Student: What is the target?

Tutor: It is a DtxR-type helix-turn-helix domain-containing protein from Thermoplasmata. The site is a largely helical surface where many glutamates mingle with histidines and hydrophobic residues.

Student: The binder is a nanobody, and numbering runs sequentially along each chain.

Target: MKKKTVEEYIEVIFSLQHGKEYAHTTDIAKEMNIKPSSVTEMLQKLDNDGFIEYHSYKGAKLTKRGEKIANELEMKHHTIEEFLIMLGVNEKNAKEDACEIEHHVSNETIEHLVHFIESFRKKDRRGQGIKEK

Starting binder: QVQLQESGGGLVQPGGSLRLSCAASGSTISNYKMGWYRQDPGKGRELVALIFPLGTTNYAGSVKGRFTISRDNAKNTVYLEMSSLKPEDTAVYYCNAELSGRYSGRYNFWGQGTQVTVSS

Tutor: All structures and outcomes here are computed predictions, not laboratory measurements.

Student: Binder Thr56 in CDR2 hydrogen-bonds to target Glu82 and touches Met86, while Leu99 in CDR3 rests against target Glu74. With Thr56Ser and Leu99Asp, would the binder hold on more firmly?

Tutor: No, less firmly, the prediction says. Ser56 keeps the hydrogen bonds but loses Met86, and Asp99 puts a negative charge beside Glu74. Either could cost something.

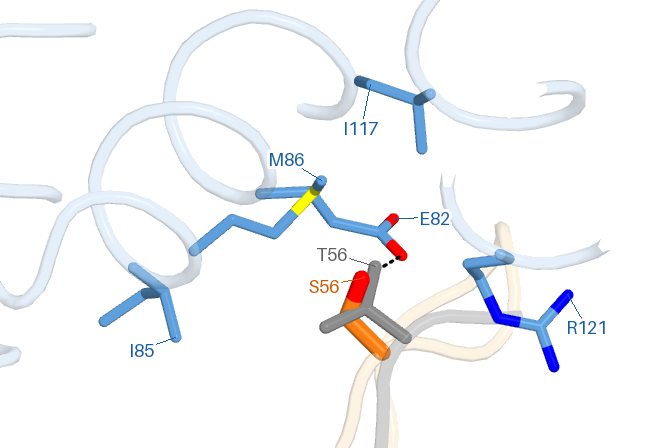
Thr56Ser near target Glu82 and Met86, with the old side chain gray, the new orange and target residues blue. Dashes in these pictures mark polar contacts in a single prediction; the text goes by what most predictions agree on, which may be fewer bonds.

Student: In CDR3, Ser104 has no steady contact, and Arg106 touches target His18 and pairs with Glu31. Is the Ser104Arg, Arg106Glu mutant a weaker or stronger partner?

Tutor: Neither, as modelled. Arg104 forms a salt bridge with target Glu11, while Glu106 loses the one with Glu31. They may cancel, or both may matter little.

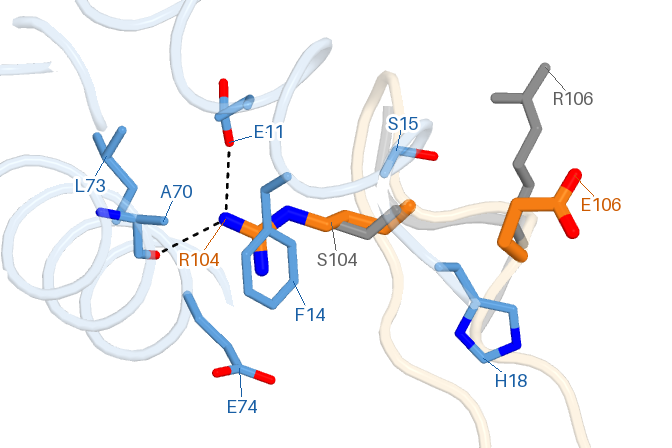
Ser104Arg and Arg106Glu near target Glu11, Phe14 and His18.

Student: Phe52 in CDR2 lies against target Glu81, Glu82 and Ile85. Tyr107 in CDR3 touches target Phe14, Ser15 and His18, hydrogen-bonding to Phe14's backbone. Do Phe52Tyr and Tyr107Leu impair binding?

Tutor: No, predicted binding improves, making this the running best. Tyr52 keeps the same neighbors and Leu107 retains only His18, so the contacts don't explain the gain.

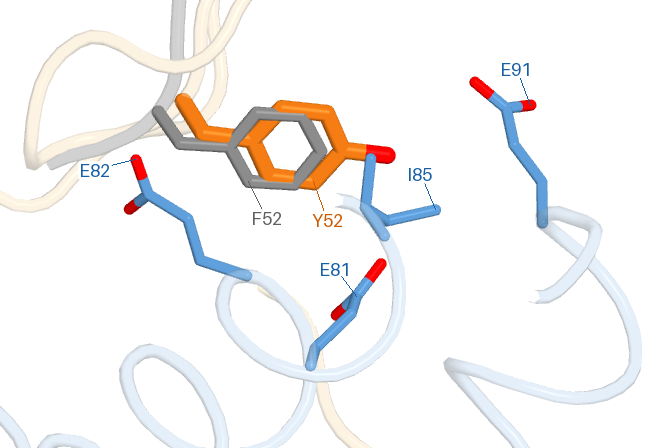
Phe52Tyr near target Glu81, Glu82 and Ile85.

Student: Pro53 in CDR2 touches target His78, Leu99 meets Glu74, Ser104 grazes Ser15, and Arg106 pairs with Glu31. Are Pro53Lys, Leu99Asn, Ser104His and Arg106Asn together harmful or helpful?

Tutor: Harmful, by prediction. Lys53 adds a backbone hydrogen bond to target Glu82, Asn99 bonds to Glu74 and His78, and His104 and Asn106 just brush Ser15. The new bonds may not repay the lost salt bridge and leucine packing.

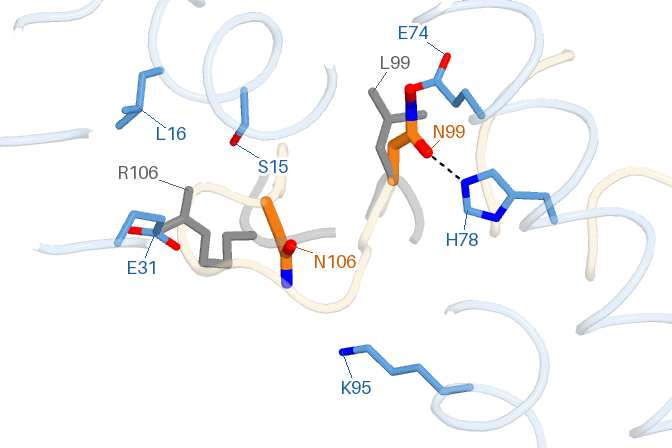
Arg106Asn and Leu99Asn near target Ser15, Glu31, Glu74 and His78.

Student: Leu54 in CDR2 nestles against target Val114 and Ile117, its backbone bonding to Glu82. Where does Leu54Pro land relative to the running best?

Tutor: Far below it, with no reliable binding pose predicted. Proline lacks a backbone NH and restricts the loop, so it probably spoils both the hydrogen bond and the hydrophobic fit.

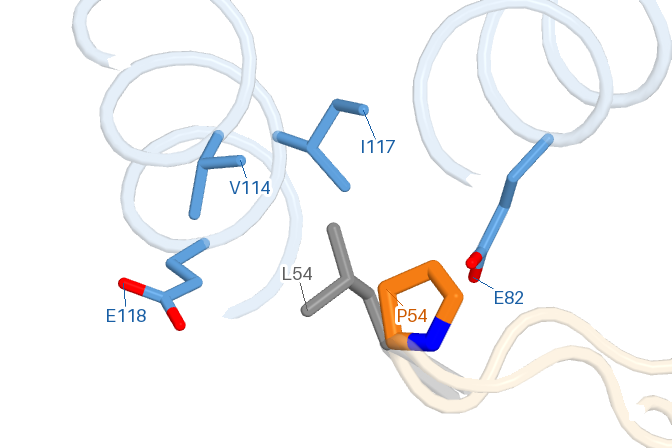
Leu54Pro laid onto the earlier design's pose, near target Glu82, Val114 and Ile117.

Student: Pro53 touches target His78, and Thr56 contacts Glu82 and Met86. Do Pro53Ile and Thr56Ala leave binding increased, decreased or unchanged?

Tutor: Decreased, as computed. Ile53 keeps His78 and adds a backbone bond to Glu82, but Ala56 loses its side-chain hydrogen bond and the Met86 contact. Threonine's hydroxyl and methyl may both help, though neither mutation is isolated.

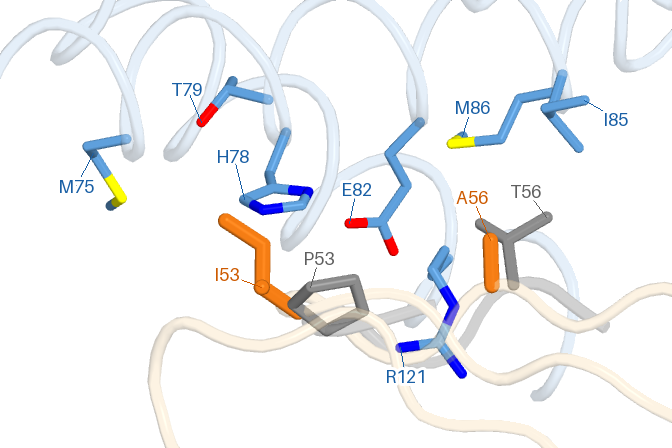
Thr56Ala and Pro53Ile near target His78, Glu82 and Met86.

Student: Ser104 only skims target Ser15. Would Ser104Arg alone give a firmer hold?

Tutor: No, the expected hold is about as firm as before. Arg104 pairs with target Glu11 and bonds to Ala70's backbone. Perhaps these contacts merely offset the cost of desolvating and ordering a long side chain.

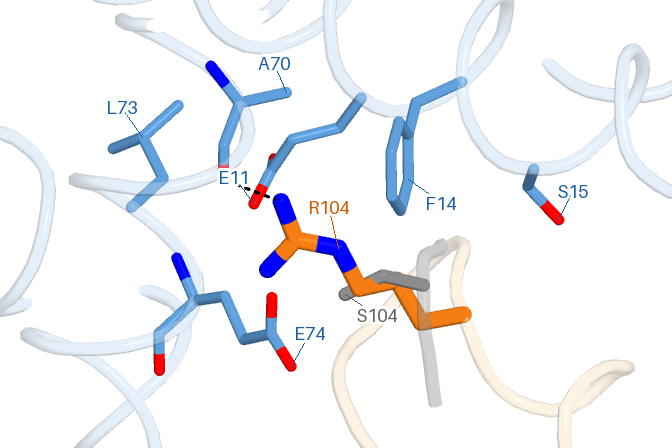
Ser104Arg near target Glu11, Ala70 and Glu74.

Student: Leu99 rests on target Glu74. Is the Leu99Gln mutant a weaker or stronger partner?

Tutor: Weaker, the modelling suggests. Gln99 still touches Glu74. Binder Tyr52 gains a hydrogen bond to target Glu81, while binder Ser100 loses one. All three polar replacements appear in poorer mutants, suggesting a preference for a nonpolar side chain.

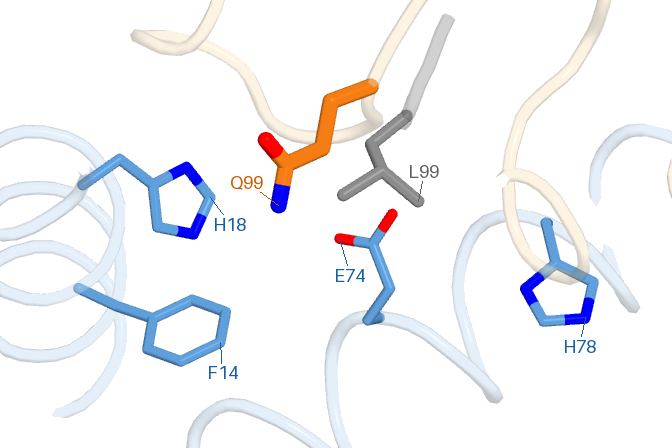
Leu99Gln near target Glu74 and His78.

Student: Arg102 in CDR3 forms salt bridges with target Glu8 and Glu100, close to Lys4 and Cys99. Does Arg102Glu impair binding?

Tutor: Yes, predicted binding is impaired. Glu102 still touches Cys99 but faces two like charges, so repulsion likely replaces attraction.

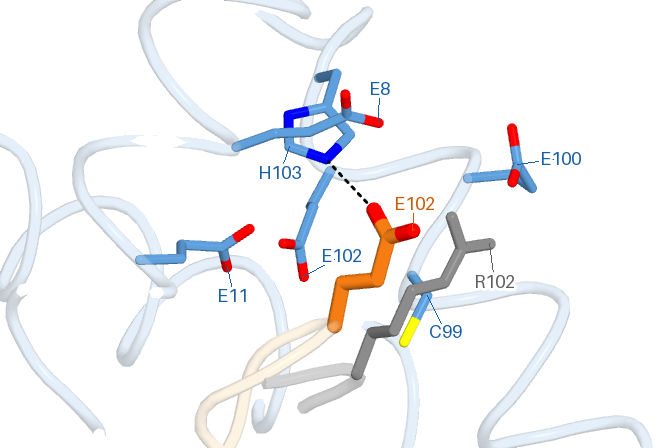
Arg102Glu near target Glu8, Cys99 and Glu100.

Student: Arg102 has those salt bridges, and Ser104 hardly reaches target Ser15. Are Arg102Tyr and Ser104Tyr harmful or helpful?

Tutor: Harmful to the modelled complex. Tyr102 only grazes target Glu11, and Tyr104 only grazes Glu31. Neither ring seems to find packing that could replace the salt bridges.

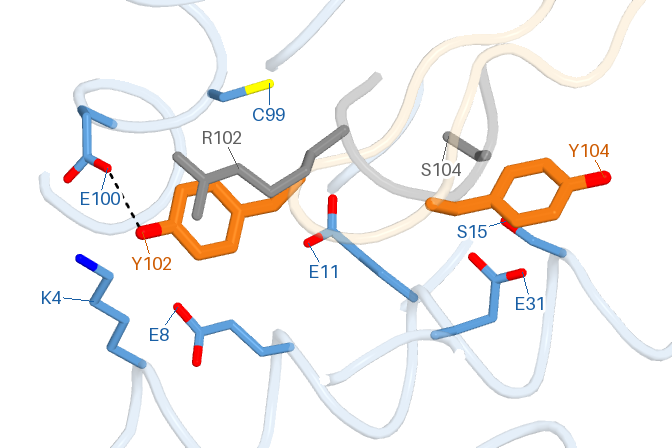
Arg102Tyr and Ser104Tyr near target Glu8, Glu11, Glu31 and Glu100.

Student: Leu107 touches only target His18. Where does Leu107Phe land against the running best?

Tutor: Above it in predicted binding, so it is carried forward. Phe107 covers target Ser15 as well as His18, although binder Lys33 loses its salt bridge to target Glu81. A flat ring probably fits this patch better than leucine.

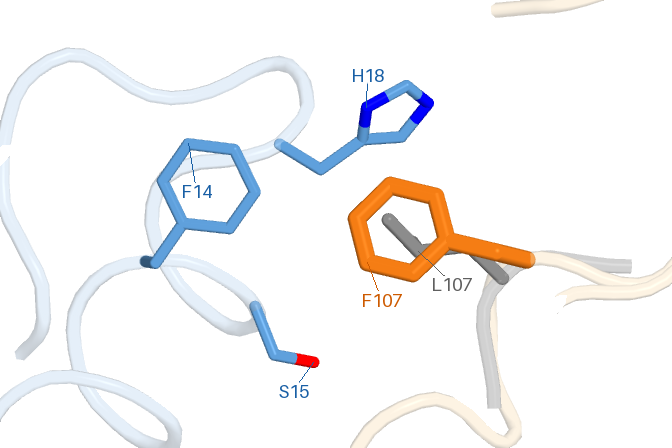
Leu107Phe near target Phe14, Ser15 and His18.

Student: Gly55's backbone bonds to target Glu82 and Arg121, Glu98 brushes Lys95, and Arg102 pairs with Glu8 and Glu100. Tyr103 touches target Glu8 and Val12, with a backbone bond to Ser15. How would you classify the effect of Gly55Asn, Glu98Asp, Arg102Ser and Tyr103Leu on binding?

Tutor: Greatly decreased, by prediction, and the pose shifts. Asn55 loses Arg121, Asp98 pairs with Lys95, Ser102 bonds to target Glu31 and Lys95, and Leu103 moves toward Cys99. Losing CDR3's hold around Glu8 may be responsible, but no single mutation can be blamed.

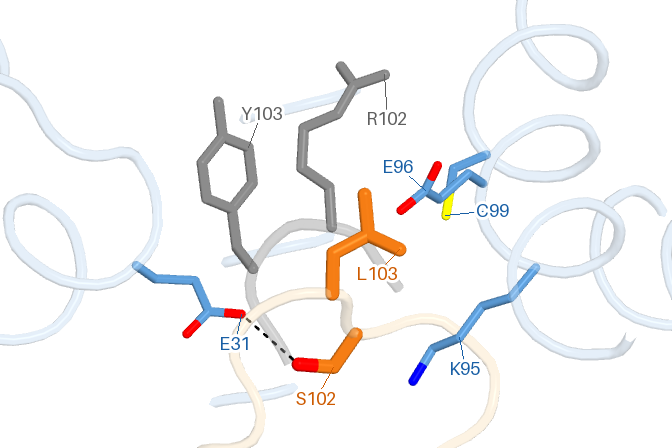
Tyr103Leu and Arg102Ser near target Glu31, Lys95 and Cys99, with the old binder laid onto the new pose.

Student: Tyr52 lies across target Glu81, Glu82 and Ile85. With Tyr52Ser, would the binder hold more firmly?

Tutor: No, far less firmly in the prediction, and no dependable pose emerges. Serine is presumably too small to fill the space that phenylalanine or tyrosine occupies.

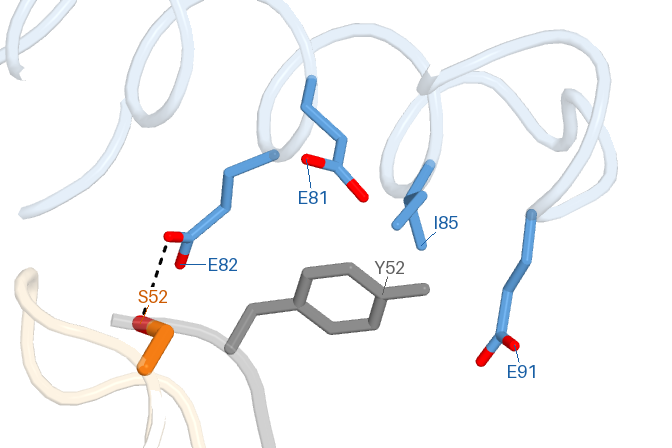
Tyr52Ser near target Glu81, Glu82 and Ile85.

Student: Tyr52 covers that patch, Thr56 bonds to target Glu82, Ser100 bonds to His77 and Glu81, and Phe107 touches Ser15 and His18. Is the Tyr52His, Thr56Asp, Ser100Glu, Phe107Leu mutant weaker or stronger?

Tutor: Much weaker, as computed, with the pose left uncertain. Asp56 and Glu100 would place negative charges beside target glutamates, a plausible cause. Phe107Leu also reverses an earlier gain.

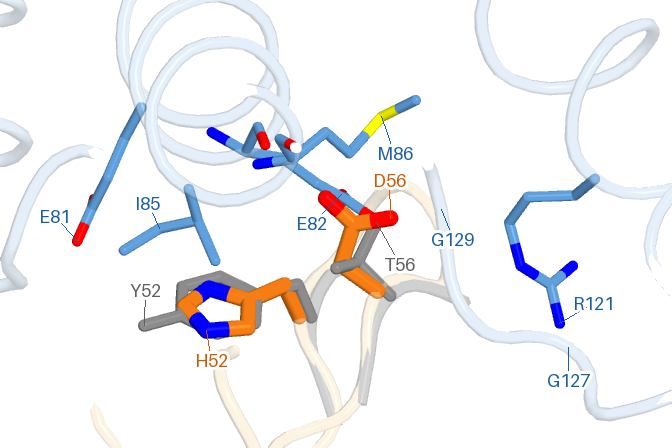
Thr56Asp and Tyr52His laid onto the earlier design's pose, near target Glu81, Glu82 and Ile85.

Student: Leu54 contacts target Glu82, Val114 and Ile117, Glu98 skims Lys95, Arg102 pairs with Glu8 and Glu100, and Arg106 engages Ser15 and Glu31. Do Leu54Phe, Glu98Thr, Arg102Lys and Arg106His impair binding?

Tutor: No, they improve predicted binding, and all are kept. Phe54 additionally reaches target His78, Thr79 and Glu118. Thr98 has no steady contact, Lys102 keeps the Glu8 bridge, and His106 rests on target Ser15 and Leu16. The broader packing at 54 may contribute, but the credit is shared.

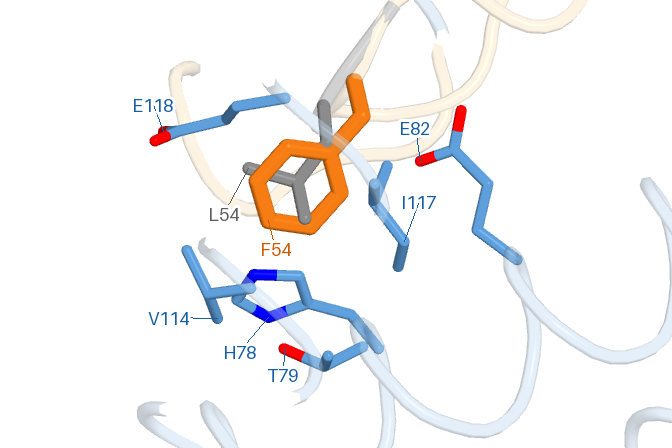
Leu54Phe near target His78, Thr79, Val114, Ile117 and Glu118.

Student: Which design is best overall?

Tutor: That mutant, which carries Phe52Tyr, Leu54Phe, Glu98Thr, Arg102Lys, Arg106His and Tyr107Phe. Its predicted binding is far better than the starting binder's, and its interface is modelled with confidence.

Final binder: QVQLQESGGGLVQPGGSLRLSCAASGSTISNYKMGWYRQDPGKGRELVALIYPFGTTNYAGSVKGRFTISRDNAKNTVYLEMSSLKPEDTAVYYCNATLSGKYSGHFNFWGQGTQVTVSS

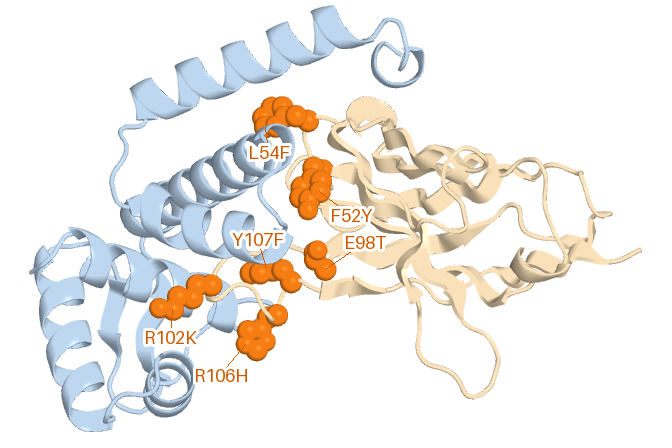
The whole final complex, with the target pale blue, the binder pale orange and side chains that differ from the start as orange spheres.

Student: So what does this target want from a binder?

Tutor: In CDR2, the predictions favor an aromatic ring at 52 over target Ile85, a large hydrophobic side chain at 54 against Val114 and Ile117, and Gly55 and Thr56 bonding to target Glu82.

In CDR3, they favor leucine at 99, a positive charge at 102 near target Glu8, and phenylalanine at 107 against His18. Binder Ser100 and Tyr103 also sit in the interface, though neither is changed alone. Extra contacts from 104 bring no predicted gain, and the salt bridge from 106 appears dispensable.

They argue against proline at 54, a small residue at 52, polar residues at 99, and acidic side chains facing the target's glutamates, most clearly at 102.